# Nanobody design against a Pseudorhizobium hydrolase

Target, a hydrolase from Pseudorhizobium: MIYFTSDTHFGDARVLRIDRRPFANMVEHDAALIKTWNDTIGPDDEVWHLGDVMSSRSTEDAELLLSRLNGRKHLVIGNNDPVPVTQAAAWASVQHYAEIRLGDQLLVLCHYAFRTWNQMSKKSVNLHGHSHGRLKPVPRQFDVGVDARQLRPVTLEELTQP

Starting nanobody, numbered sequentially along the chain: QVQLQESGGGLVQPGGSLRLSCAASGSTSNIIVMGWYRQDPGKGRELVALIIGEKYKHYAGSVKGRFTISRDNAKNTVYLEMSSLKPEDTAVYYCNADSFGGYGRLEDFWGQGTQVTVSS

Here is the predicted structure of the unmutated complex.
Amino acid sequence: MIYFTSDTHFGDARVLRIDRRPFANMVEHDAALIKTWNDTIGPDDEVWHLGDVMSSRSTEDAELLLSRLNGRKHLVIGNNDPVPVTQAAAWASVQHYAEIRLGDQLLVLCHYAFRTWNQMSKKSVNLHGHSHGRLKPVPRQFDVGVDARQLRPVTLEELTQP
Amino acid sequence: QVQLQESGGGLVQPGGSLRLSCAASGSTSNIIVMGWYRQDPGKGRELVALIIGEKYKHYAGSVKGRFTISRDNAKNTVYLEMSSLKPEDTAVYYCNADSFGGYGRLEDFWGQGTQVTVSS
Repeated sequence: MIYFTSDTHFGDARVLRIDRRPFANMVEHDAALIKTWNDTIGPDDEVWHLGDVMSSRSTEDAELLLSRLNGRKHLVIGNNDPVPVTQAAAWASVQHYAEIRLGDQLLVLCHYAFRTWNQMSKKSVNLHGHSHGRLKPVPRQFDVGVDARQLRPVTLEELTQP
Repeated sequence: QVQLQESGGGLVQPGGSLRLSCAASGSTSNIIVMGWYRQDPGKGRELVALIIGEKYKHYAGSVKGRFTISRDNAKNTVYLEMSSLKPEDTAVYYCNADSFGGYGRLEDFWGQGTQVTVSS
């Protein structure tokens, strides 16, 4: 199973104030996101994280966090992902942009929402983060950030259901 | 180490109610997440309800509106109030507690389970 998520912001106290995530402190926040990730994603599953992973600037901290998260993990780099986090060996791949296919469906992956994207006229789907659930939706474009998705990873099927 | 002791299971008729309790003892200071899982014979455990701290709660879709999770942190006890019980709620219910230390090891603790049987 392939999952999508974004903007987890592990250890980033700003999300409690700015995004009003419903936790008393960062220990509860991070525990909730780890528990929810692992209850959703199994050890043999695959996940694309579309950026803004954590506040730490330490490769060691990134390796520790990623070791607690189930699944084979791909990173699409966001504006708050420092180089040491992107260098963690636990990432199966790291890029600023990706195109992947699930069956016949082309997915265009970037941290940012595009105004237009590759094969948009051919019904391709744009998945993004960054907007923390505040961007007005357009057809076939989905914010996969945790603020938009009940603080959990999601599948393409879940995003495209009516 | 953490020990979890469940109570409150039993036999109840459809439409009835039960209250499950789970008391945590031992090194409880790092327990942030507590919850209830249930298991039918020959199947894996499924999440029923989850509480983080005192106020963030999550429920499986099959029990939402019928079950309520709560926690008394002073007693290190989590409760599951079950109402409008159905035969499909018949299972062994397990208490779970998760401990955290920064980004480090997550350790799970489980109770022994308590049987809930919903039958006429």

All structures and binding outcomes here are computed predictions, not measurements.

## 1. G53Q and G104L

The pair is predicted to impair binding. In the parent, G53 (CDR2) grazes target E28, and the backbone of G104 (CDR3) hydrogen-bonds to target R68. Both substitutions add bulk and restrict the backbone, but the variant cannot be placed reliably, so the cause is unclear.

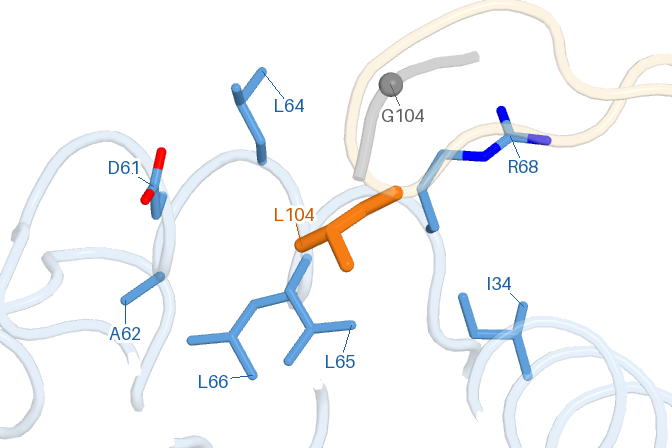
G104L laid onto the parent's pose, with the old side chain gray, the new one orange and target residues, including I34, L65 and R68, blue. Only one of the repeated predictions is pictured each time, with dashes for its possible hydrogen bonds; only those that persist from model to model count as bonds in the text.

## 2. Y56R and G104H

This variant ranks lower than the parent. Binder Y56 (CDR2) rests against target P22, F23 and L151, a nonpolar patch that may suit arginine poorly. The variant's pose is uncertain, and H104 could also be responsible.

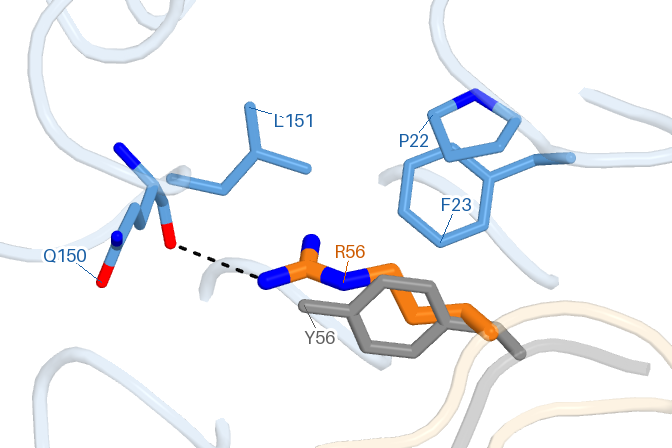
Y56R near target P22, F23 and L151.

## 3. Y103P and L106G

Predicted affinity falls. In the parent's CDR3, Y103 contacts target D61 and L64, while L106 lies against target I34 and R68, its backbone hydrogen-bonding to the latter. No dependable pose emerges, but losing these large side chains plausibly weakens the loop's grip.

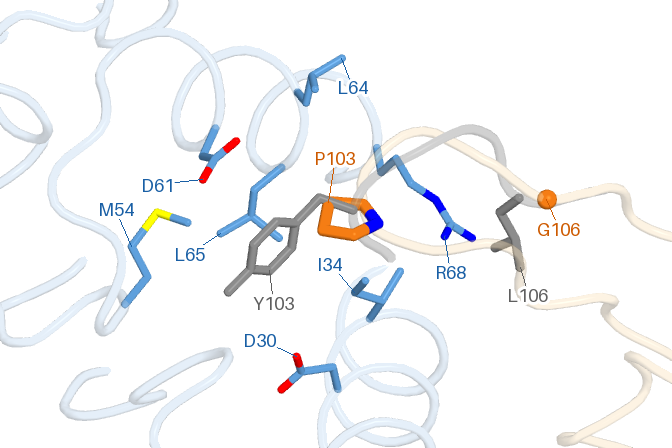
Y103P and L106G with target I34, D61, L64 and R68.

## 4. I32R and Y56V

These substitutions are computed to be unfavorable. Binder I32 (CDR1) sits against target V27, E28 and A31. Arginine puts a charge there, while valine at 56 may be too short for the patch around target F23. The complex is too uncertain to test either idea.

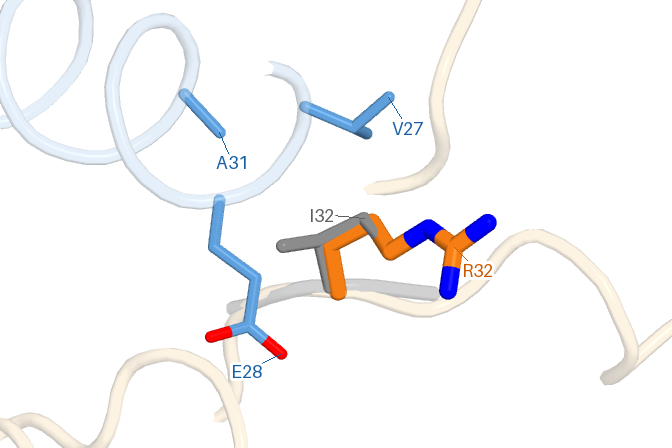
I32R laid onto the parent's pose, beside target V27, E28 and A31.

## 5. Y56F and G104L

The combination is predicted to improve binding and becomes the parent. Binder F56 keeps tyrosine's contacts with target P22, F23 and L151. L104 retains the backbone hydrogen bond to target R68 and adds contact with target D30 and L65. Elsewhere, binder V33 loses target A31, and binder R105 approaches the like-charged R68.

Burying the leucine may help, though neither substitution is isolated. G104L also appears in trial 1, which casts suspicion on G53Q there.

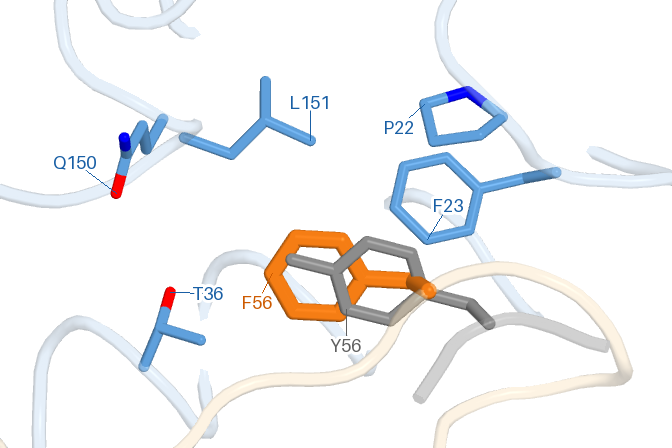
Y56F among target P22, F23, T36 and L151.

## 6. Y103F

Removing this CDR3 hydroxyl is computed to be unfavorable. Phenylalanine meets target D61 and L64 just as tyrosine does, so the contacts do not explain the result. A more polar ring may suit the neighboring aspartate.

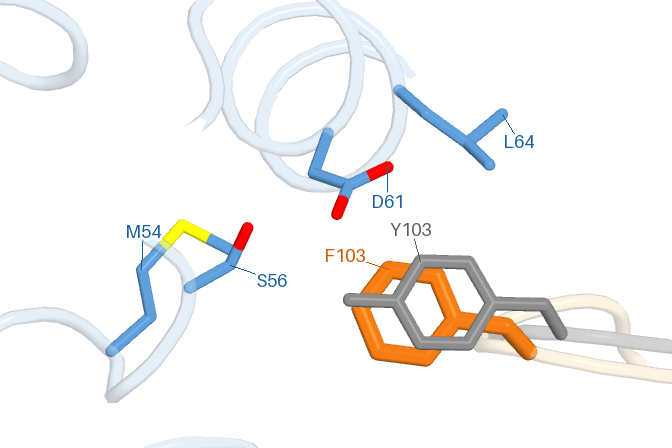
Y103F beside target D61 and L64.

## 7. I32Y and F100L

Predicted affinity falls sharply. In the parent, I32 and F100 (CDR3) both touch target V27, and I32 also meets target E28 and A31. Enlarging one side chain and shrinking the other may spoil that shared fit, but the variant has no trustworthy pose to show it.

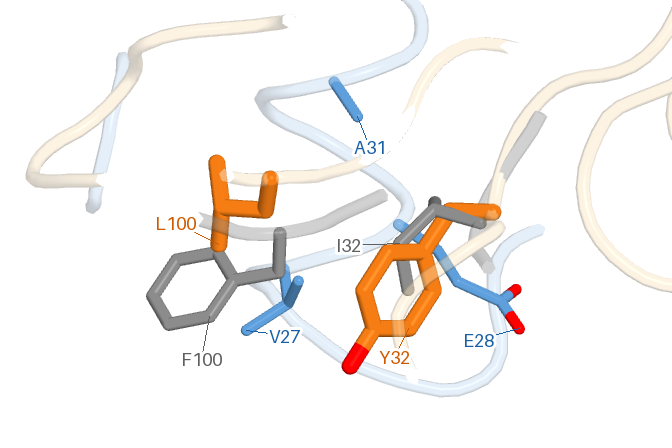
I32Y and F100L near target V27, E28 and A31.

## 8. D98Q

This CDR3 substitution is predicted to impair binding. Binder D98 forms a salt bridge with target K35, whereas neutral glutamine only brushes the lysine. Losing the charge pair is the likely cost.

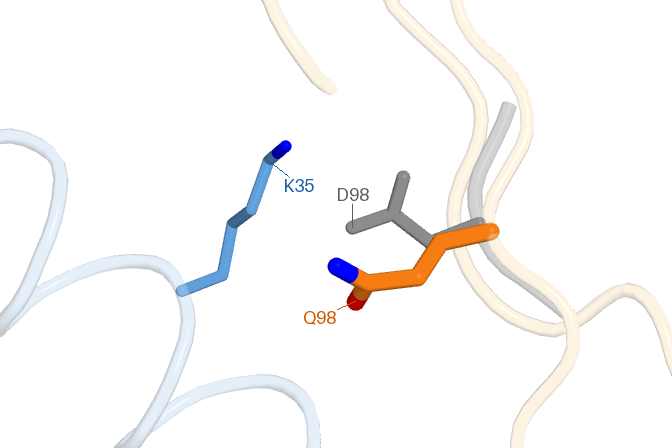
D98Q next to target K35.

## 9. F100W

Predicted affinity rises substantially, and the variant becomes the parent. Binder F100 reaches only target V27, while tryptophan also covers D30 and A31 on the same helix. Binder L106 gains contact with target I34 as well. The benefit belongs to this one substitution and probably comes from the broader ring burying more surface.

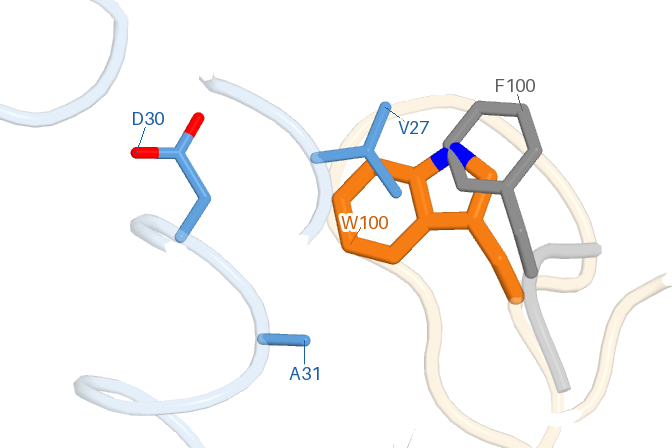
F100W against target V27, D30 and A31.

## 10. I52V and H58L

This CDR2 pair ranks higher and is carried forward. Binder V52 keeps isoleucine's contacts with target F23, E28 and A32. H58 skims target R152, and leucine adds only glancing contact with target T36 and Q150. Binder V33 regains target A31, while binder L50 loses target K35. These small shifts do not clearly explain the gain or assign it to either substitution.

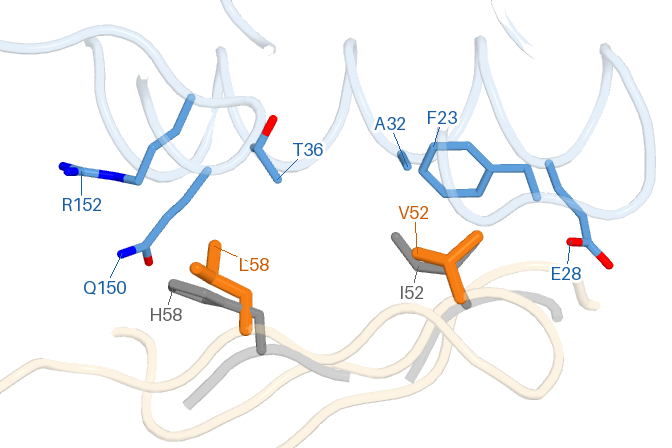
I52V and H58L with target F23, E28, A32, T36 and R152.

## 11. L104I

The swap is computed to be unfavorable. Isoleucine preserves the contacts with target I34 and L65 and the backbone hydrogen bond to target R68, but loses target D30. Its branching close to the backbone may fit this site less well than leucine's shape.

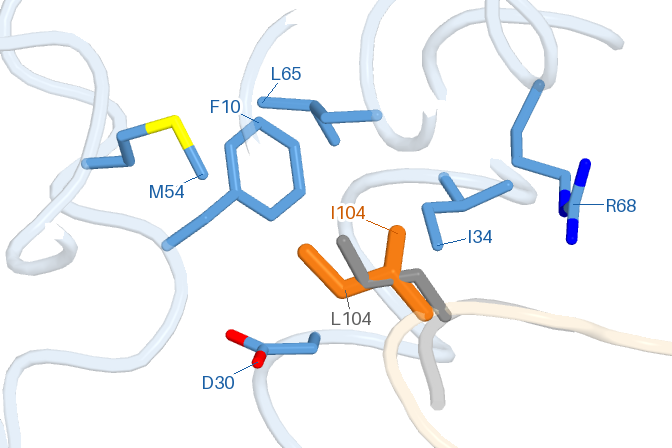
L104I among target D30, I34, L65 and R68.

## 12. G53Y and D108N

Together these are predicted to impair binding. Binder Y53 makes fuller contact with target E28 than glycine does, but N108 (CDR3) gives up the aspartate's salt bridge to target K35. That loss echoes D98Q, although bulk at 53 could also hurt, as suspected for G53Q.

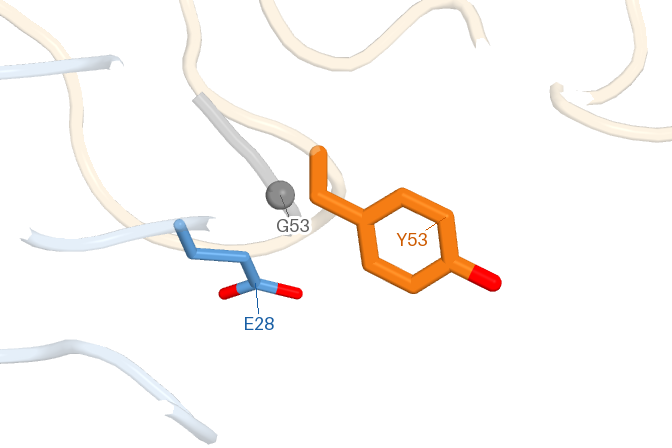
G53Y beside target E28.

## 13. F56Y and L104Y

Predicted affinity is essentially unchanged, so the parent stays. Binder Y56 holds the patch around target F23 but loses target A32 and T36, which F56 reaches in this parent. Y104 keeps target I34 and L65, trades D30 for M54 and loses its backbone hydrogen bond to R68.

Binder Y103 takes up a backbone bond to R68 while leaving D61. Binder W100 and L106 gain target I34 and K35 respectively, and V33 loses A31. Gains and losses may offset each other.

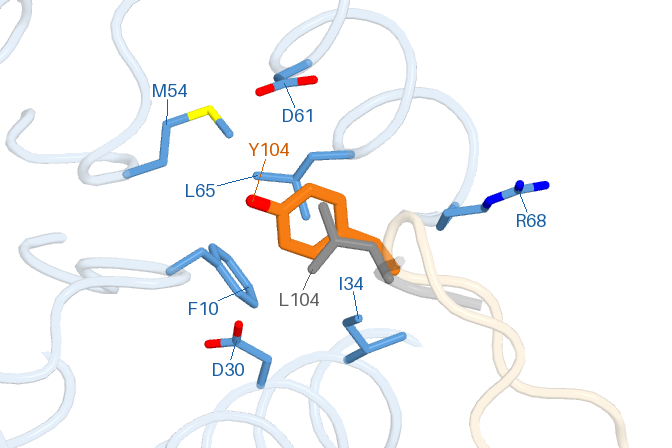
L104Y among target D30, I34, M54, L65 and R68.

## 14. F56Y and R105G

The variant ranks lower. Binder Y56 again loses target A32 and T36. Glycine at 105 (CDR3) removes a positive charge near target R68, but also most of the contact with it, while framework Y37 gains contact with target K35. Lost packing or a looser loop may outweigh any relief of repulsion, though the substitutions are not separated.

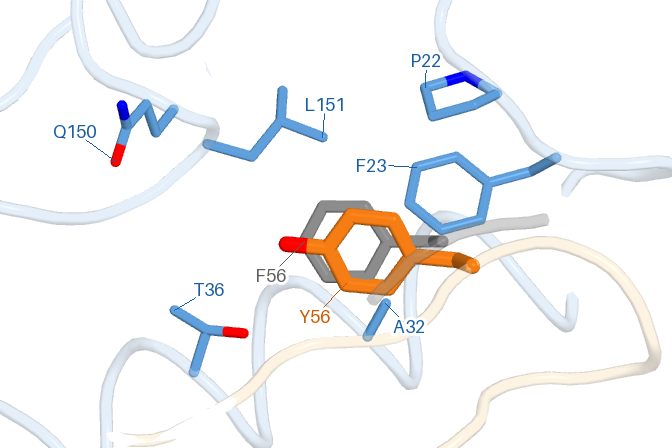
F56Y near target P22, F23, A32, T36 and L151.

## 15. I32R and L106F

Predicted affinity falls. Binder R32 keeps target V27 but loses E28 and A31. F106 keeps target I34 and exchanges A31 for R68, including a backbone hydrogen bond. Binder L50, W100 and L104 gain contacts, but Y103 leaves target D61 and D98 loses its salt bridge to target K35. That broken bridge is a plausible cost, which either substitution could cause.

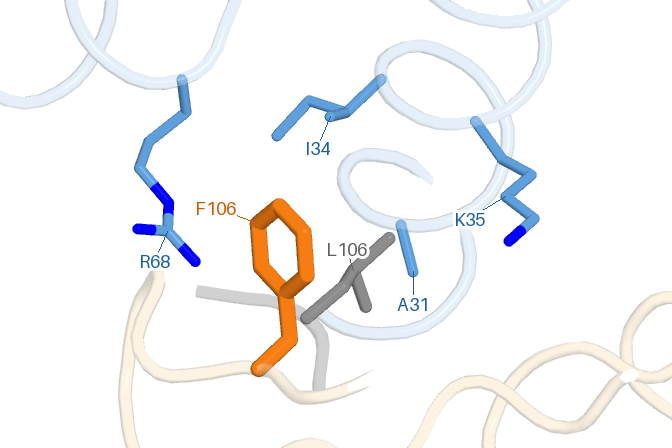
L106F with target A31, I34, K35 and R68.

## The final design

The best design comes from trial 10 and carries I52V, Y56F, H58L, F100W and G104L. It ranks far above the start, with a confidently modeled interface.

Final sequence: QVQLQESGGGLVQPGGSLRLSCAASGSTSNIIVMGWYRQDPGKGRELVALIVGEKFKLYAGSVKGRFTISRDNAKNTVYLEMSSLKPEDTAVYYCNADSWGGYLRLEDFWGQGTQVTVSS

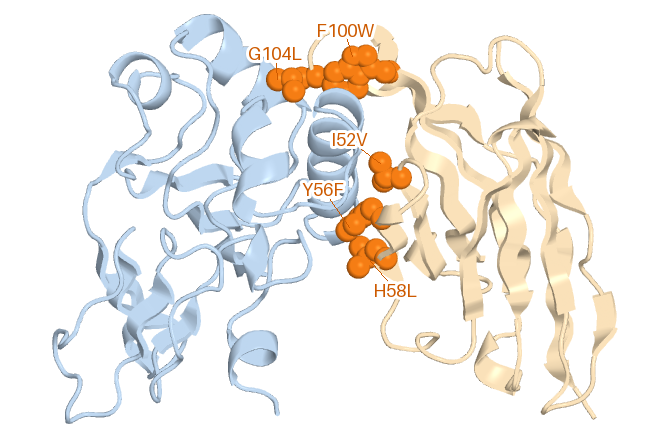
The final complex, with the target pale blue, the binder pale orange and the side chains that differ from the start as orange spheres.

## What the target wants

The predictions favor nonpolar coverage of the target helix that runs through V27, A31 and I34. Tryptophan at binder position 100 gives the clearest gain, with I32, V33 and L106 lying along the same helix. Binder V52 and an aromatic ring at 56 cover the adjacent patch around target F23.

Target K35 is the polar anchor. It pairs with the acidic binder residues D98 and D108 and hydrogen-bonds to N96 and Y37, the latter also bonding to target D39. Near target L64, L65 and R68, the predictions prefer tyrosine to phenylalanine at binder position 103 and leucine to isoleucine at 104.

The clearest changes to avoid are neutralizing binder D98, removing the Y103 hydroxyl and branching 104 near the backbone. Larger residues at 32 or 53, nonaromatic ones at 56 or 100, asparagine at 108 and glycine at 105 or 106 also accompany lower predicted affinity, but each is tested only alongside another substitution.